How a Small Helical Binder Meets a HicB-Family Antitoxin

The surface to be covered is a shallow, mixed patch on a HicB-family antitoxin from Paracraurococcus ruber, the partner that neutralizes a toxin in a bacterial toxin-antitoxin pair. Greasy residues (I22, V32, V49, V53) lie among acidic ones (D19, E30, D37, E59), with a glycine-bearing loop at G35 and G36 and a lone positive charge at R62. The binder is a 68-residue bundle of three helices. Both the structures and the verdicts here are computed, not measured in a laboratory.

Target sequence: MRTFERTYLYPLDVVVGPDVIIITCPDIPEMVACGGDDLAASVHAADDVLVSVLSGYVEGGRAIPVPSPAVGRPIARLPTQMVAKLLLHDVMLIDGVSDQRLAALLGVDRDTVRHLRAPMHSSTVGAIGEAFRAIGLRLVIAAHSVAATEDTAD

Starting binder sequence: HMTAVEEIRQLYLDRAEYFRELAETEPGDAERFRRYAEHFERMAELVAAGDRAGMERETDAYFRELAR

Folding the sequences together gives this model.
Amino acid sequence: MRTFERTYLYPLDVVVGPDVIIITCPDIPEMVACGGDDLAASVHAADDVLVSVLSGYVEGGRAIPVPSPAVGRPIARLPTQMVAKLLLHDVMLIDGVSDQRLAALLGVDRDTVRHLRAPMHSSTVGAIGEAFRAIGLRLVIAAHSVAATEDTAD
Amino acid sequence: HMTAVEEIRQLYLDRAEYFRELAETEPGDAERFRRYAEHFERMAELVAAGDRAGMERETDAYFRELAR
Repeated sequence: MRTFERTYLYPLDVVVGPDVIIITCPDIPEMVACGGDDLAASVHAADDVLVSVLSGYVEGGRAIPVPSPAVGRPIARLPTQMVAKLLLHDVMLIDGVSDQRLAALLGVDRDTVRHLRAPMHSSTVGAIGEAFRAIGLRLVIAAHSVAATEDTAD
Repeated sequence: HMTAVEEIRQLYLDRAEYFRELAETEPGDAERFRRYAEHFERMAELVAAGDRAGMERETDAYFRELAR
């Protein structure tokens, strides 16, 4: 009955200069990536910047911005494990679940929860799934076609 | 009619102003937002100077700041 669903598919705006490509995200003002003259490499580098920015949102206890519609723009790629951790973060914010409360529910120390929540720290899918169960949810995973979510020329 | 360099410089200055204003209204994160603003001000100077290597170094430092 209760469902939390987020895709975390962020569109990127690209500004091409003479010797540099600048990539921004309309939903995330902190996100300004500076790349070289290779668009594909620049978009890949922008993914890393977005990972760092969103990690800061988690550490700062801030809600993760809701993505705008892509409207033909490239979509930043986030690691799948990170997406699951972003969802956990948003659920914990909505439900008012502290790190201390989650640690108690899981029977682990606070450092274990901090690592589990840290978007750039590696955790098993099983550990992330147990965190959702501890707060009364079941993590359900779906896959979406990336091509179907983009407005590309047909 | 702005050139691509002028457009990018203005983008950086707009971001800097955004974070300087945010630092005034968000005291718990004000120092972090001031550091972000300073980053964007430095990038605006670097792009105007055509200092590509400086822009890369500054972006790498910013990336590490964001990852903390």

1. What happens when V5, on the binder's first helix, and L66, on its third, are replaced together as V5N + L66V? The pair is predicted to improve binding by a large margin, and it becomes the current lead. The starting design could not be placed on the target with any certainty, so there are no earlier contacts to compare. In the new model, N5 rests against the target's P18 and V66 against its V53. A valine meeting a valine is a plausible nonpolar match, but the two substitutions arrive together and cannot be ranked.

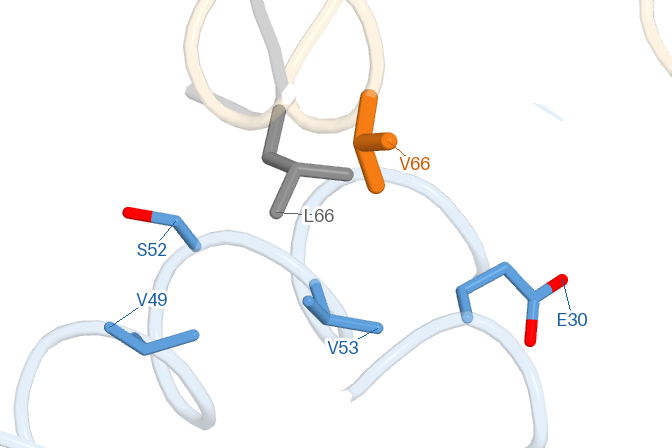
L66V in close-up, with the old side chain gray, the new one orange, and the target's E30, V49, S52 and V53 blue. Each close-up shows one of several predicted models, with close polar atoms joined by dashes; the text goes by what most predictions agree on, which may be fewer bonds.

2. E7 sits on the first helix. If E7Q removes its negative charge while keeping nearly the same size, does the interface notice? Hardly: predicted binding is about unchanged, and the current lead stays as it was. Neither the glutamate nor the glutamine holds a steady contact with the target, which probably explains the indifference.

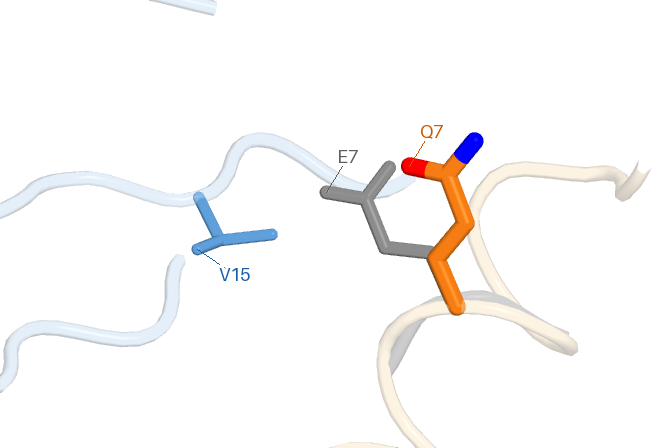
E7Q in close-up, with the target's V15.

3. Now take three substitutions at once, T25E + E45A + F63A, one on each helix. Where does that leave the design? The predicted effect is positive, and the trio is carried forward as the new lead. F63 had been lying against M31, V32, A33, V49 and V53 of the target, whereas A63 only grazes S52. Elsewhere the binder's L11 and Y12 now reach I22, and M43 reaches C34, while T59 loosens its hold on C34. Perhaps the smaller alanine lets the helices settle differently. Positions 25 and 45 have no steady contacts before or after, and none of the three can be credited alone.

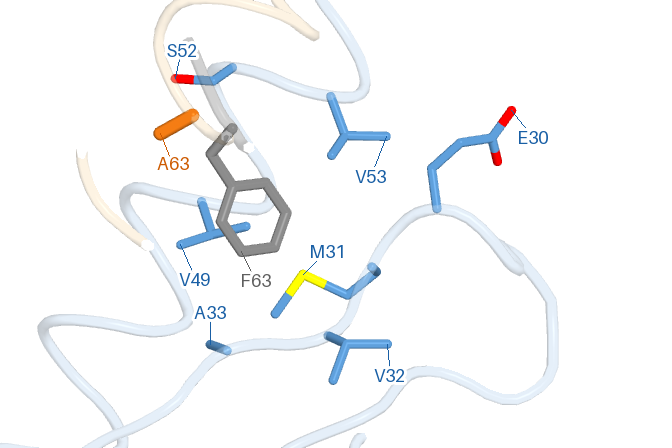
F63A in close-up, with the target's E30, M31, V32, A33, V49, S52 and V53.

4. Three neighbors on the first helix change next: L11R + Y12H + R15L. How does the design respond? It is predicted to bind far less well, so the current lead stands. R11 still touches I22 and gains a hydrogen bond to T24; H12 keeps I22 but trades V32 for C34. L15 keeps V32 yet loses R15's side-chain hydrogen bond to the backbone of P29, a bond leucine cannot make. That loss may contribute, though the three changes are not separated. A new salt bridge between the binder's R52 and the target's D37 does not rescue the prediction.

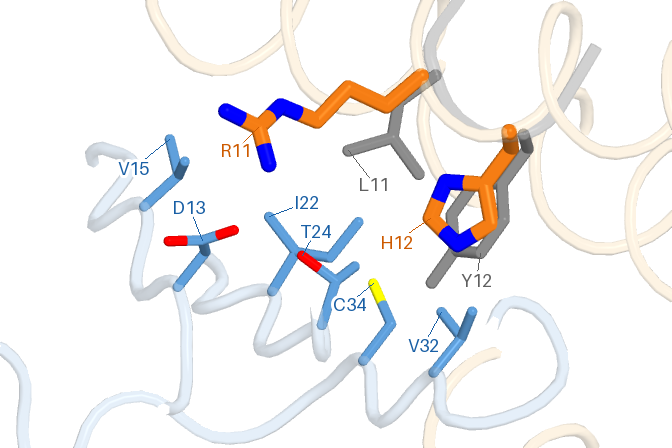
L11R and Y12H in close-up, with the target's D13, V15, I22, T24, V32 and C34.

5. What if T59, on the third helix, gives way to a bulkier, wholly nonpolar side chain through T59I alone? The predicted effect is strongly negative, and the current lead is kept. T59 makes only light contact with C34 and V49 of the target, and the isoleucine version has no reliable placement. Extra bulk may be poorly tolerated here, but such slight contacts explain only part of so large a drop.

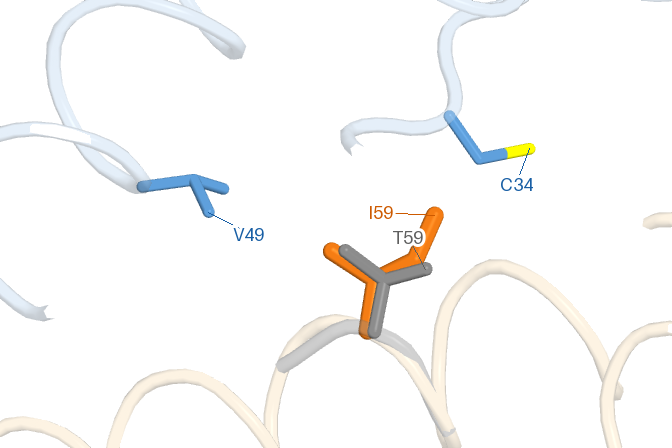
T59I in close-up, the variant laid onto the earlier design's pose, with the target's C34 and V49.

6. Consider A4K + F19L, near the two ends of the first helix. One substitution adds length and charge, the other removes an aromatic ring. What comes of them? Together they are predicted to impair binding severely, leaving the lead in place. A4 had skimmed V16, G17 and P18, and F19 had rested against P29 and E30; with the substitutions, neither position can be placed with confidence. Losing the broad ring of F19 may matter, but nothing here separates it from the added lysine.

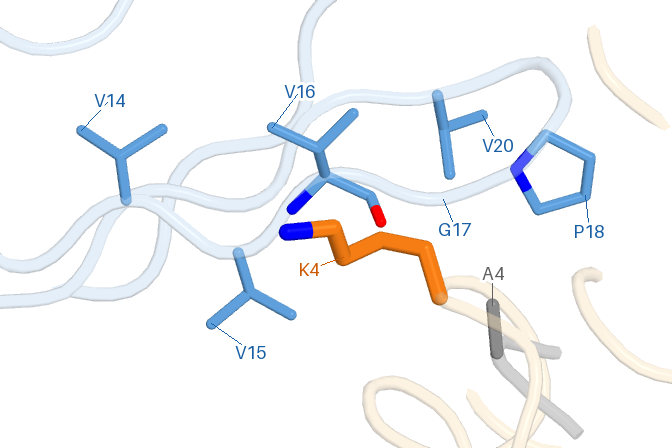
A4K in close-up, the variant laid onto the earlier design's pose, with the target's V14, V15, V16, G17, P18 and V20.

7. I8 lies on the first helix and R68 is the last residue of the chain. Can they become tyrosine and valine, as I8Y + R68V? Not according to the model, which expects much weaker binding, and the current lead remains. I8 had packed against the target's I22, while R68 only brushed G56 and E59. Neither replacement has a dependable position. Tyrosine is larger and more polar than isoleucine, which may suit the greasy I22 less well, though R68V could share the blame.

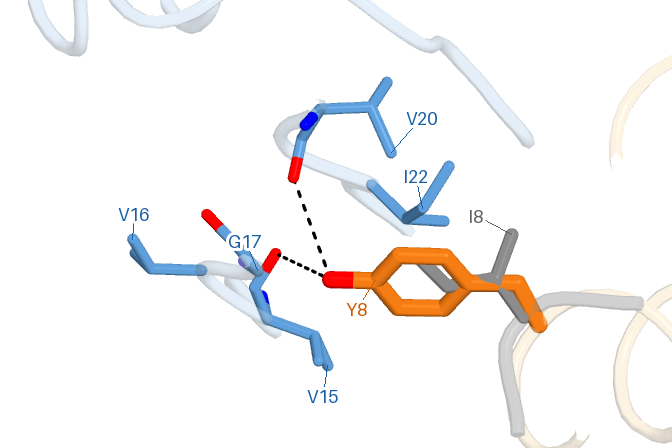
I8Y in close-up, with the target's V15, V16, G17, V20 and I22.

8. A single substitution on the third helix, E56K, reverses the charge at a position with no steady contact. What does the reversal do? The design is predicted to improve binding, and it becomes the current lead. K56 now lies along the target's G35, a contact that lysine's longer side chain may make possible. Other parts move as well: the binder's R32 meets G56 and forms a salt bridge with E59, and L11 turns from I22 to V32. Y12 gives up I22, and M43 gives up C34.

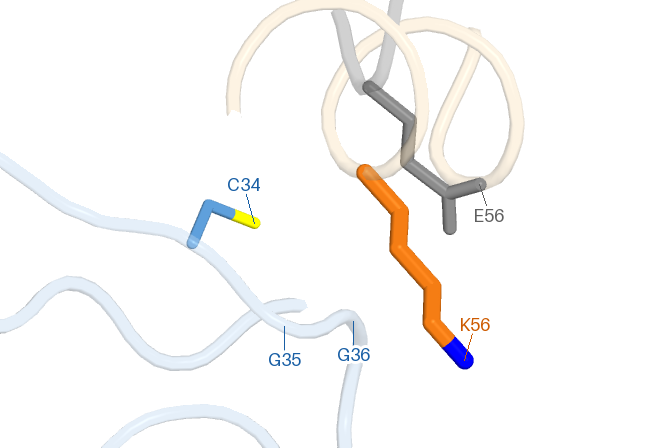
E56K in close-up, with the target's C34, G35 and G36.

9. Three conservative-looking exchanges come next, L11I + Y12F on the first helix and R52K on the third. Does their similarity keep them safe? No: predicted binding falls sharply, and the lead is unchanged. I11 only skims V15 and T24 where L11 had met V32. F12 keeps V32 and adds I22. K52 bonds to the backbone of D19 but gives up R52's salt bridge with D37. R32 also loses its salt bridge with E59, and this weaker charge pairing may contribute, though the trio leaves the cause open.

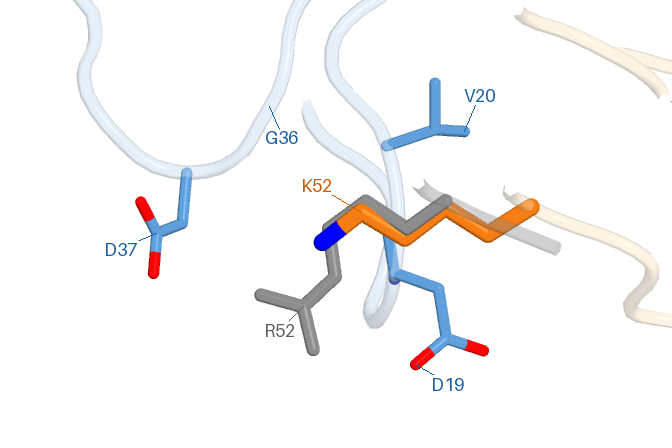
R52K in close-up, with the target's D19, V20, G36 and D37.

10. T59I returns by itself, this time on the lead that carries K56. Does the new setting change the answer? It does not; the substitution is again predicted to impair binding greatly, and the lead holds. T59 now sits against A33 and C34, and its side chain hydrogen-bonds to the backbone of C34. Isoleucine has no hydroxyl to make that bond, a likely part of the loss, and its own position is uncertain.

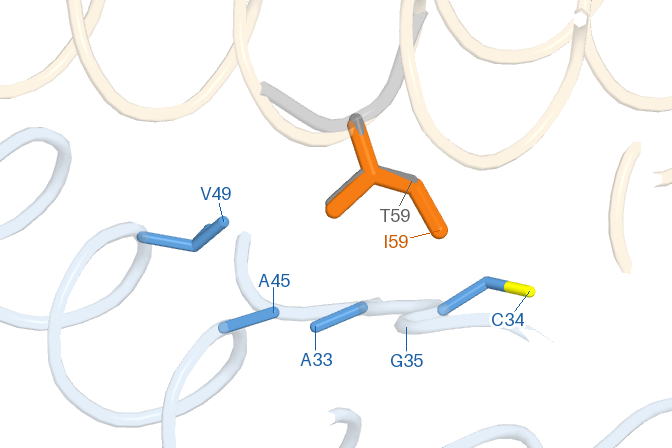
T59I in close-up, the variant laid onto the earlier design's pose, with the target's A33, C34, G35, A45 and V49.

11. On the third helix, R52Q removes a positive charge while A67G trims a small side chain. What is the price of the pair? Practically none: predicted binding is about the same, and the current lead stays. Q52 loses the salt bridge with the target's D37, but its side chain bonds to the backbone of D19 and it still touches V20. That replacement bond may offset the lost charge pairing. G67 gives up a backbone hydrogen bond to S52 and a contact with M120, apparently at little cost within this combination.

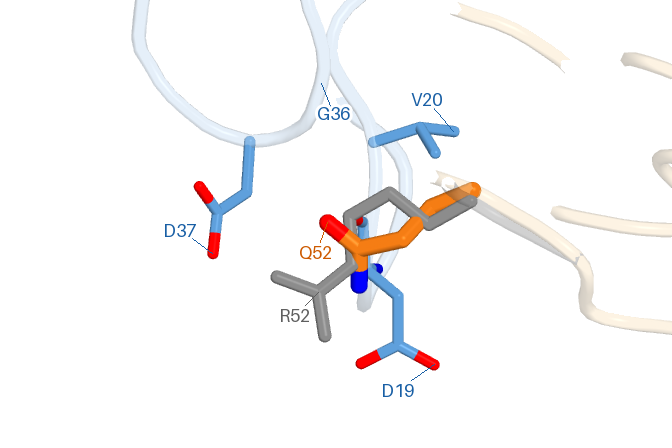
R52Q in close-up, with the target's D19, V20, G36 and D37.

12. Y12F differs from the lead by one hydroxyl group on the first helix. Can so small a substitution matter alone? By this prediction, very much: the effect is strongly negative, and the lead is retained. F12 still packs against V32 and even adds I22, so its own contacts do not explain the drop. Around it, L11 and R15 lose V32 and R32 loses G56. The missing hydroxyl makes the residue less polar, which may disturb its surroundings, but the model shows no bond from that group to the target.

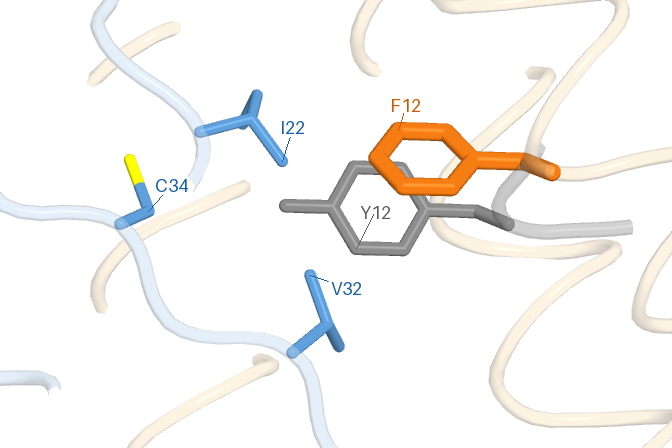
Y12F in close-up, with the target's I22, V32 and C34.

13. Y18K, on the first helix, exchanges an aromatic ring for a flexible positive chain, and T59I accompanies it. How does this pair fare? It is predicted to bind far more weakly, so nothing is carried forward. Y18 had rested against P29, and T59 had held the backbone of C34; neither new side chain can be placed reliably. Since T59I alone already brings a large predicted loss, the absent hydroxyl may suffice, and the effect of Y18K remains unknown.

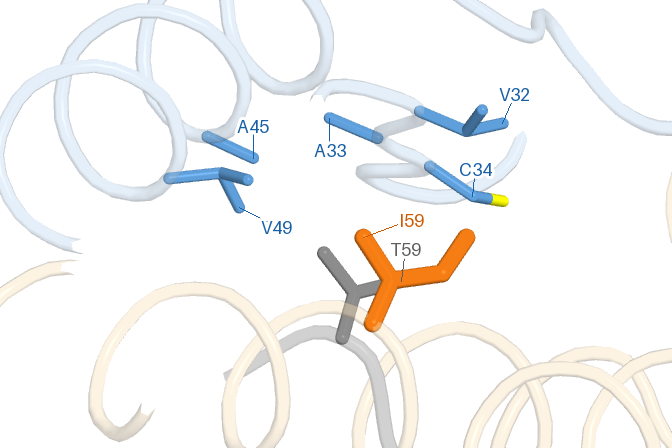
T59I in close-up, the variant laid onto the earlier design's pose, with the target's V32, A33, C34, A45 and V49.

14. Suppose Y12F is joined by E31P, on the second helix. What does the combination do? The predicted effect is negative, though less severe than for Y12F alone, and the current lead survives. F12 again touches both I22 and V32, while L11 and R15 lose V32. Position 31 has no steady contact in either version. R32 now crowds the target's R62, and two positive charges should repel. Why proline's company goes with a smaller loss is not clear from the contacts.

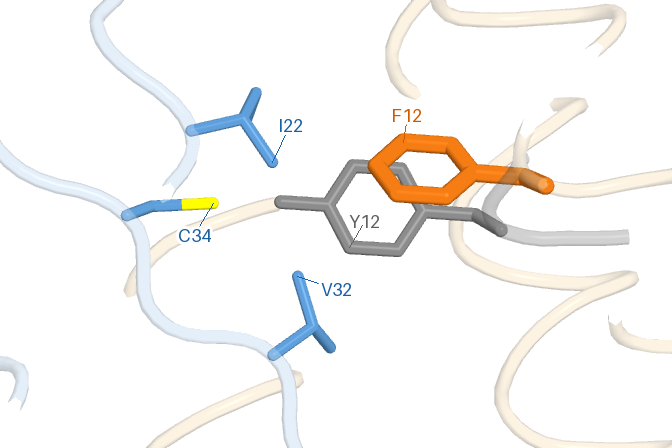
Y12F in close-up, with the target's I22, V32 and C34.

15. Y36 is on the second helix, and Y36D replaces its ring with a short, negatively charged side chain. What follows? Binding is predicted to suffer badly, and the lead is untouched. Y36 had lain against the target's E30; D36 instead places a negative charge near that negative residue, and their repulsion is a likely reason for the loss. The binder's R32 also loses its salt bridge with E59, and F33 leaves R62.

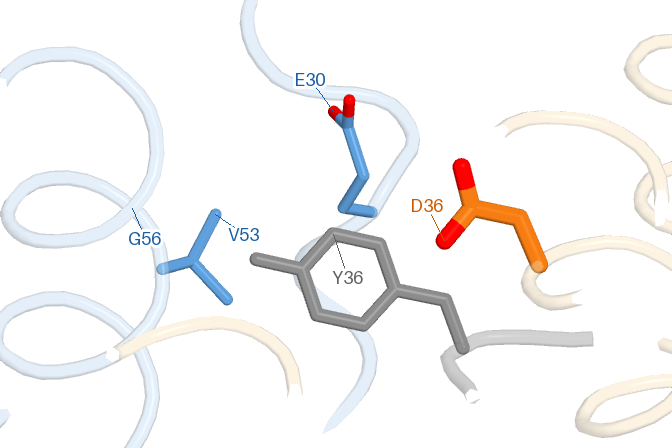
Y36D in close-up, with the target's E30, V53 and G56.

16. L11I reshapes a greasy side chain on the first helix, and K56R swaps one positive residue for another on the third. Is the lead indifferent to such near-equivalents? It is not: together they are predicted to impair binding, plainly though not drastically, and the lead is kept. R56 still covers G35 and adds G36, while N5 gains a hydrogen bond to D19. I11 shifts from V32 to I22, and Y62 loses V53. Isoleucine's different shape may fit less well, but the contacts are mixed and do not settle which substitution costs more.

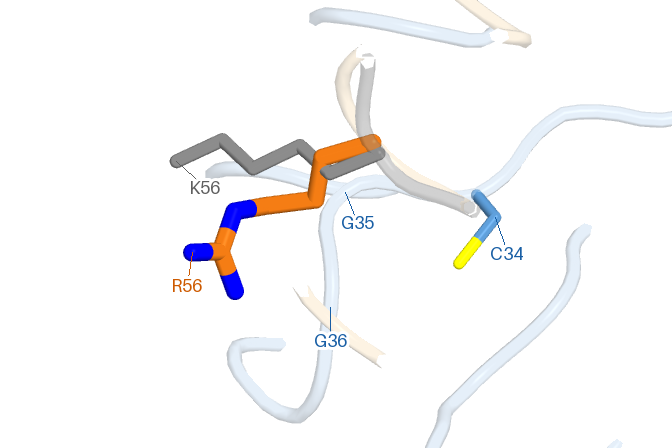
K56R in close-up, with the target's C34, G35 and G36.

17. E7Q + Y18K + T59I places substitutions on the first and third helices. What does the combination give? A much weaker predicted interface, and no change of lead. Y18's contact with P29 and T59's with A33 and C34 are no longer reliably modelled, and Q7 has no certain position either. The loss of threonine's hydroxyl again offers a plausible reason, since T59I is damaging alone, while E7Q alone made little difference to an earlier lead. Y18K still cannot be judged.

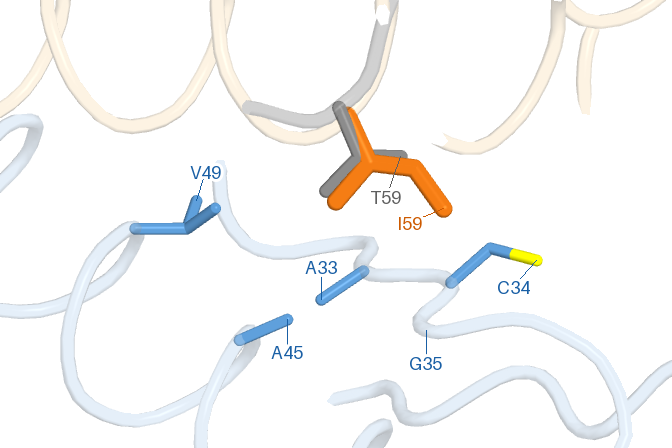
T59I in close-up, the variant laid onto the earlier design's pose, with the target's A33, C34, G35, A45 and V49.

18. What if L11I, Y12F and T59I all enter together? Binding is predicted to be far poorer, and the current lead stands. The binder shifts on the target. In its new position I59 does find V32 and C34, and R15 bonds to the backbones of C25 and M31, yet R32 loses its salt bridge with E59. Nonpolar contact by I59 evidently does not make up for the rest, perhaps because its hydrogen bond to C34 is gone. Y12F and T59I are each harmful alone, so L11I cannot be singled out.

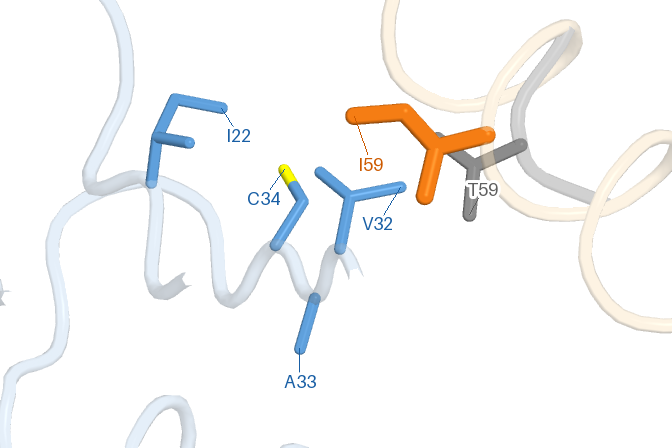
T59I in close-up, the old binder laid onto the new pose, with the target's I22, V32, A33 and C34.

19. Last on the first helix come A4Q, which enlarges a small residue, and R15F, which replaces a charged one with a ring. How does the design take them? The two together are predicted to impair binding severely, and the lead is not replaced. A4 had packed against P18, while R15 had touched V32 and bonded through its side chain to the backbone of P29. Phenylalanine cannot make that bond, a possible reason for the loss, but both new residues lack a trustworthy position and their effects are not separated.

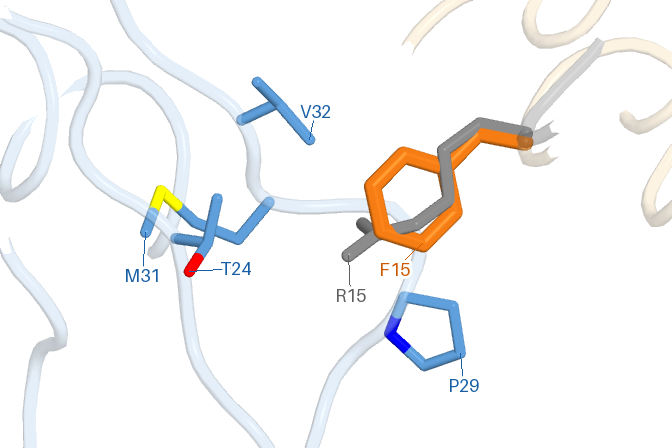
R15F in close-up, the variant laid onto the earlier design's pose, with the target's T24, P29, M31 and V32.

The best design overall is therefore the one completed by E56K, which also carries V5N, L66V, T25E, E45A and F63A. It is predicted to be far better than the start.

Final binder sequence: HMTANEEIRQLYLDRAEYFRELAEEEPGDAERFRRYAEHFERMAALVAAGDRAGMKRETDAYAREVAR

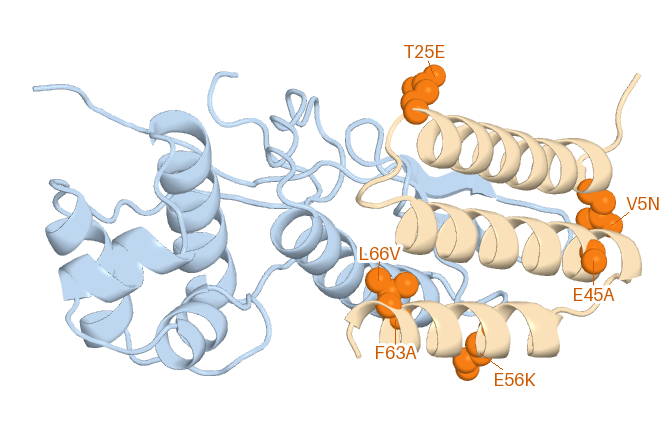
The whole final complex, with the target pale blue, the binder pale orange, and the side chains that differ from the start as orange spheres.

What does this target want from a binder? The predictions favor a first helix that sets nonpolar and aromatic side chains against the strand and the loops beside it: I8 on I22, L11 and Y12 on V32, Y18 and F19 on P29. Y12 has the clearest support, since phenylalanine alone is predicted to cost a great deal. Support for I8, L11 and F19 comes only from combinations, and Y18 was never tested apart from T59I. Keeping A4 small and R15 able to bond to the backbone of P29 also looks prudent, with the same doubt.

On the second helix, an aromatic residue at 36 suits E30, and a negative charge there is best avoided. R32 pairs well with E59 in the final model, though it was never substituted itself.

On the third helix, T59 is the firmest lesson: a small side chain with a hydroxyl is favored near C34, and isoleucine is predicted to fail every time, alone or in company. Lysine at 56 is preferred to glutamate, while arginine there remains uncertain. Position 52 looks more forgiving, because glutamine is tolerated alongside A67G despite losing the salt bridge with D37. A small residue at 63 fits the final model, where its backbone bonds to S52, but F63A was never tested alone. Positions without steady contact, such as E7, may offer room for change, though E56K shows that such a place can also gain a useful contact.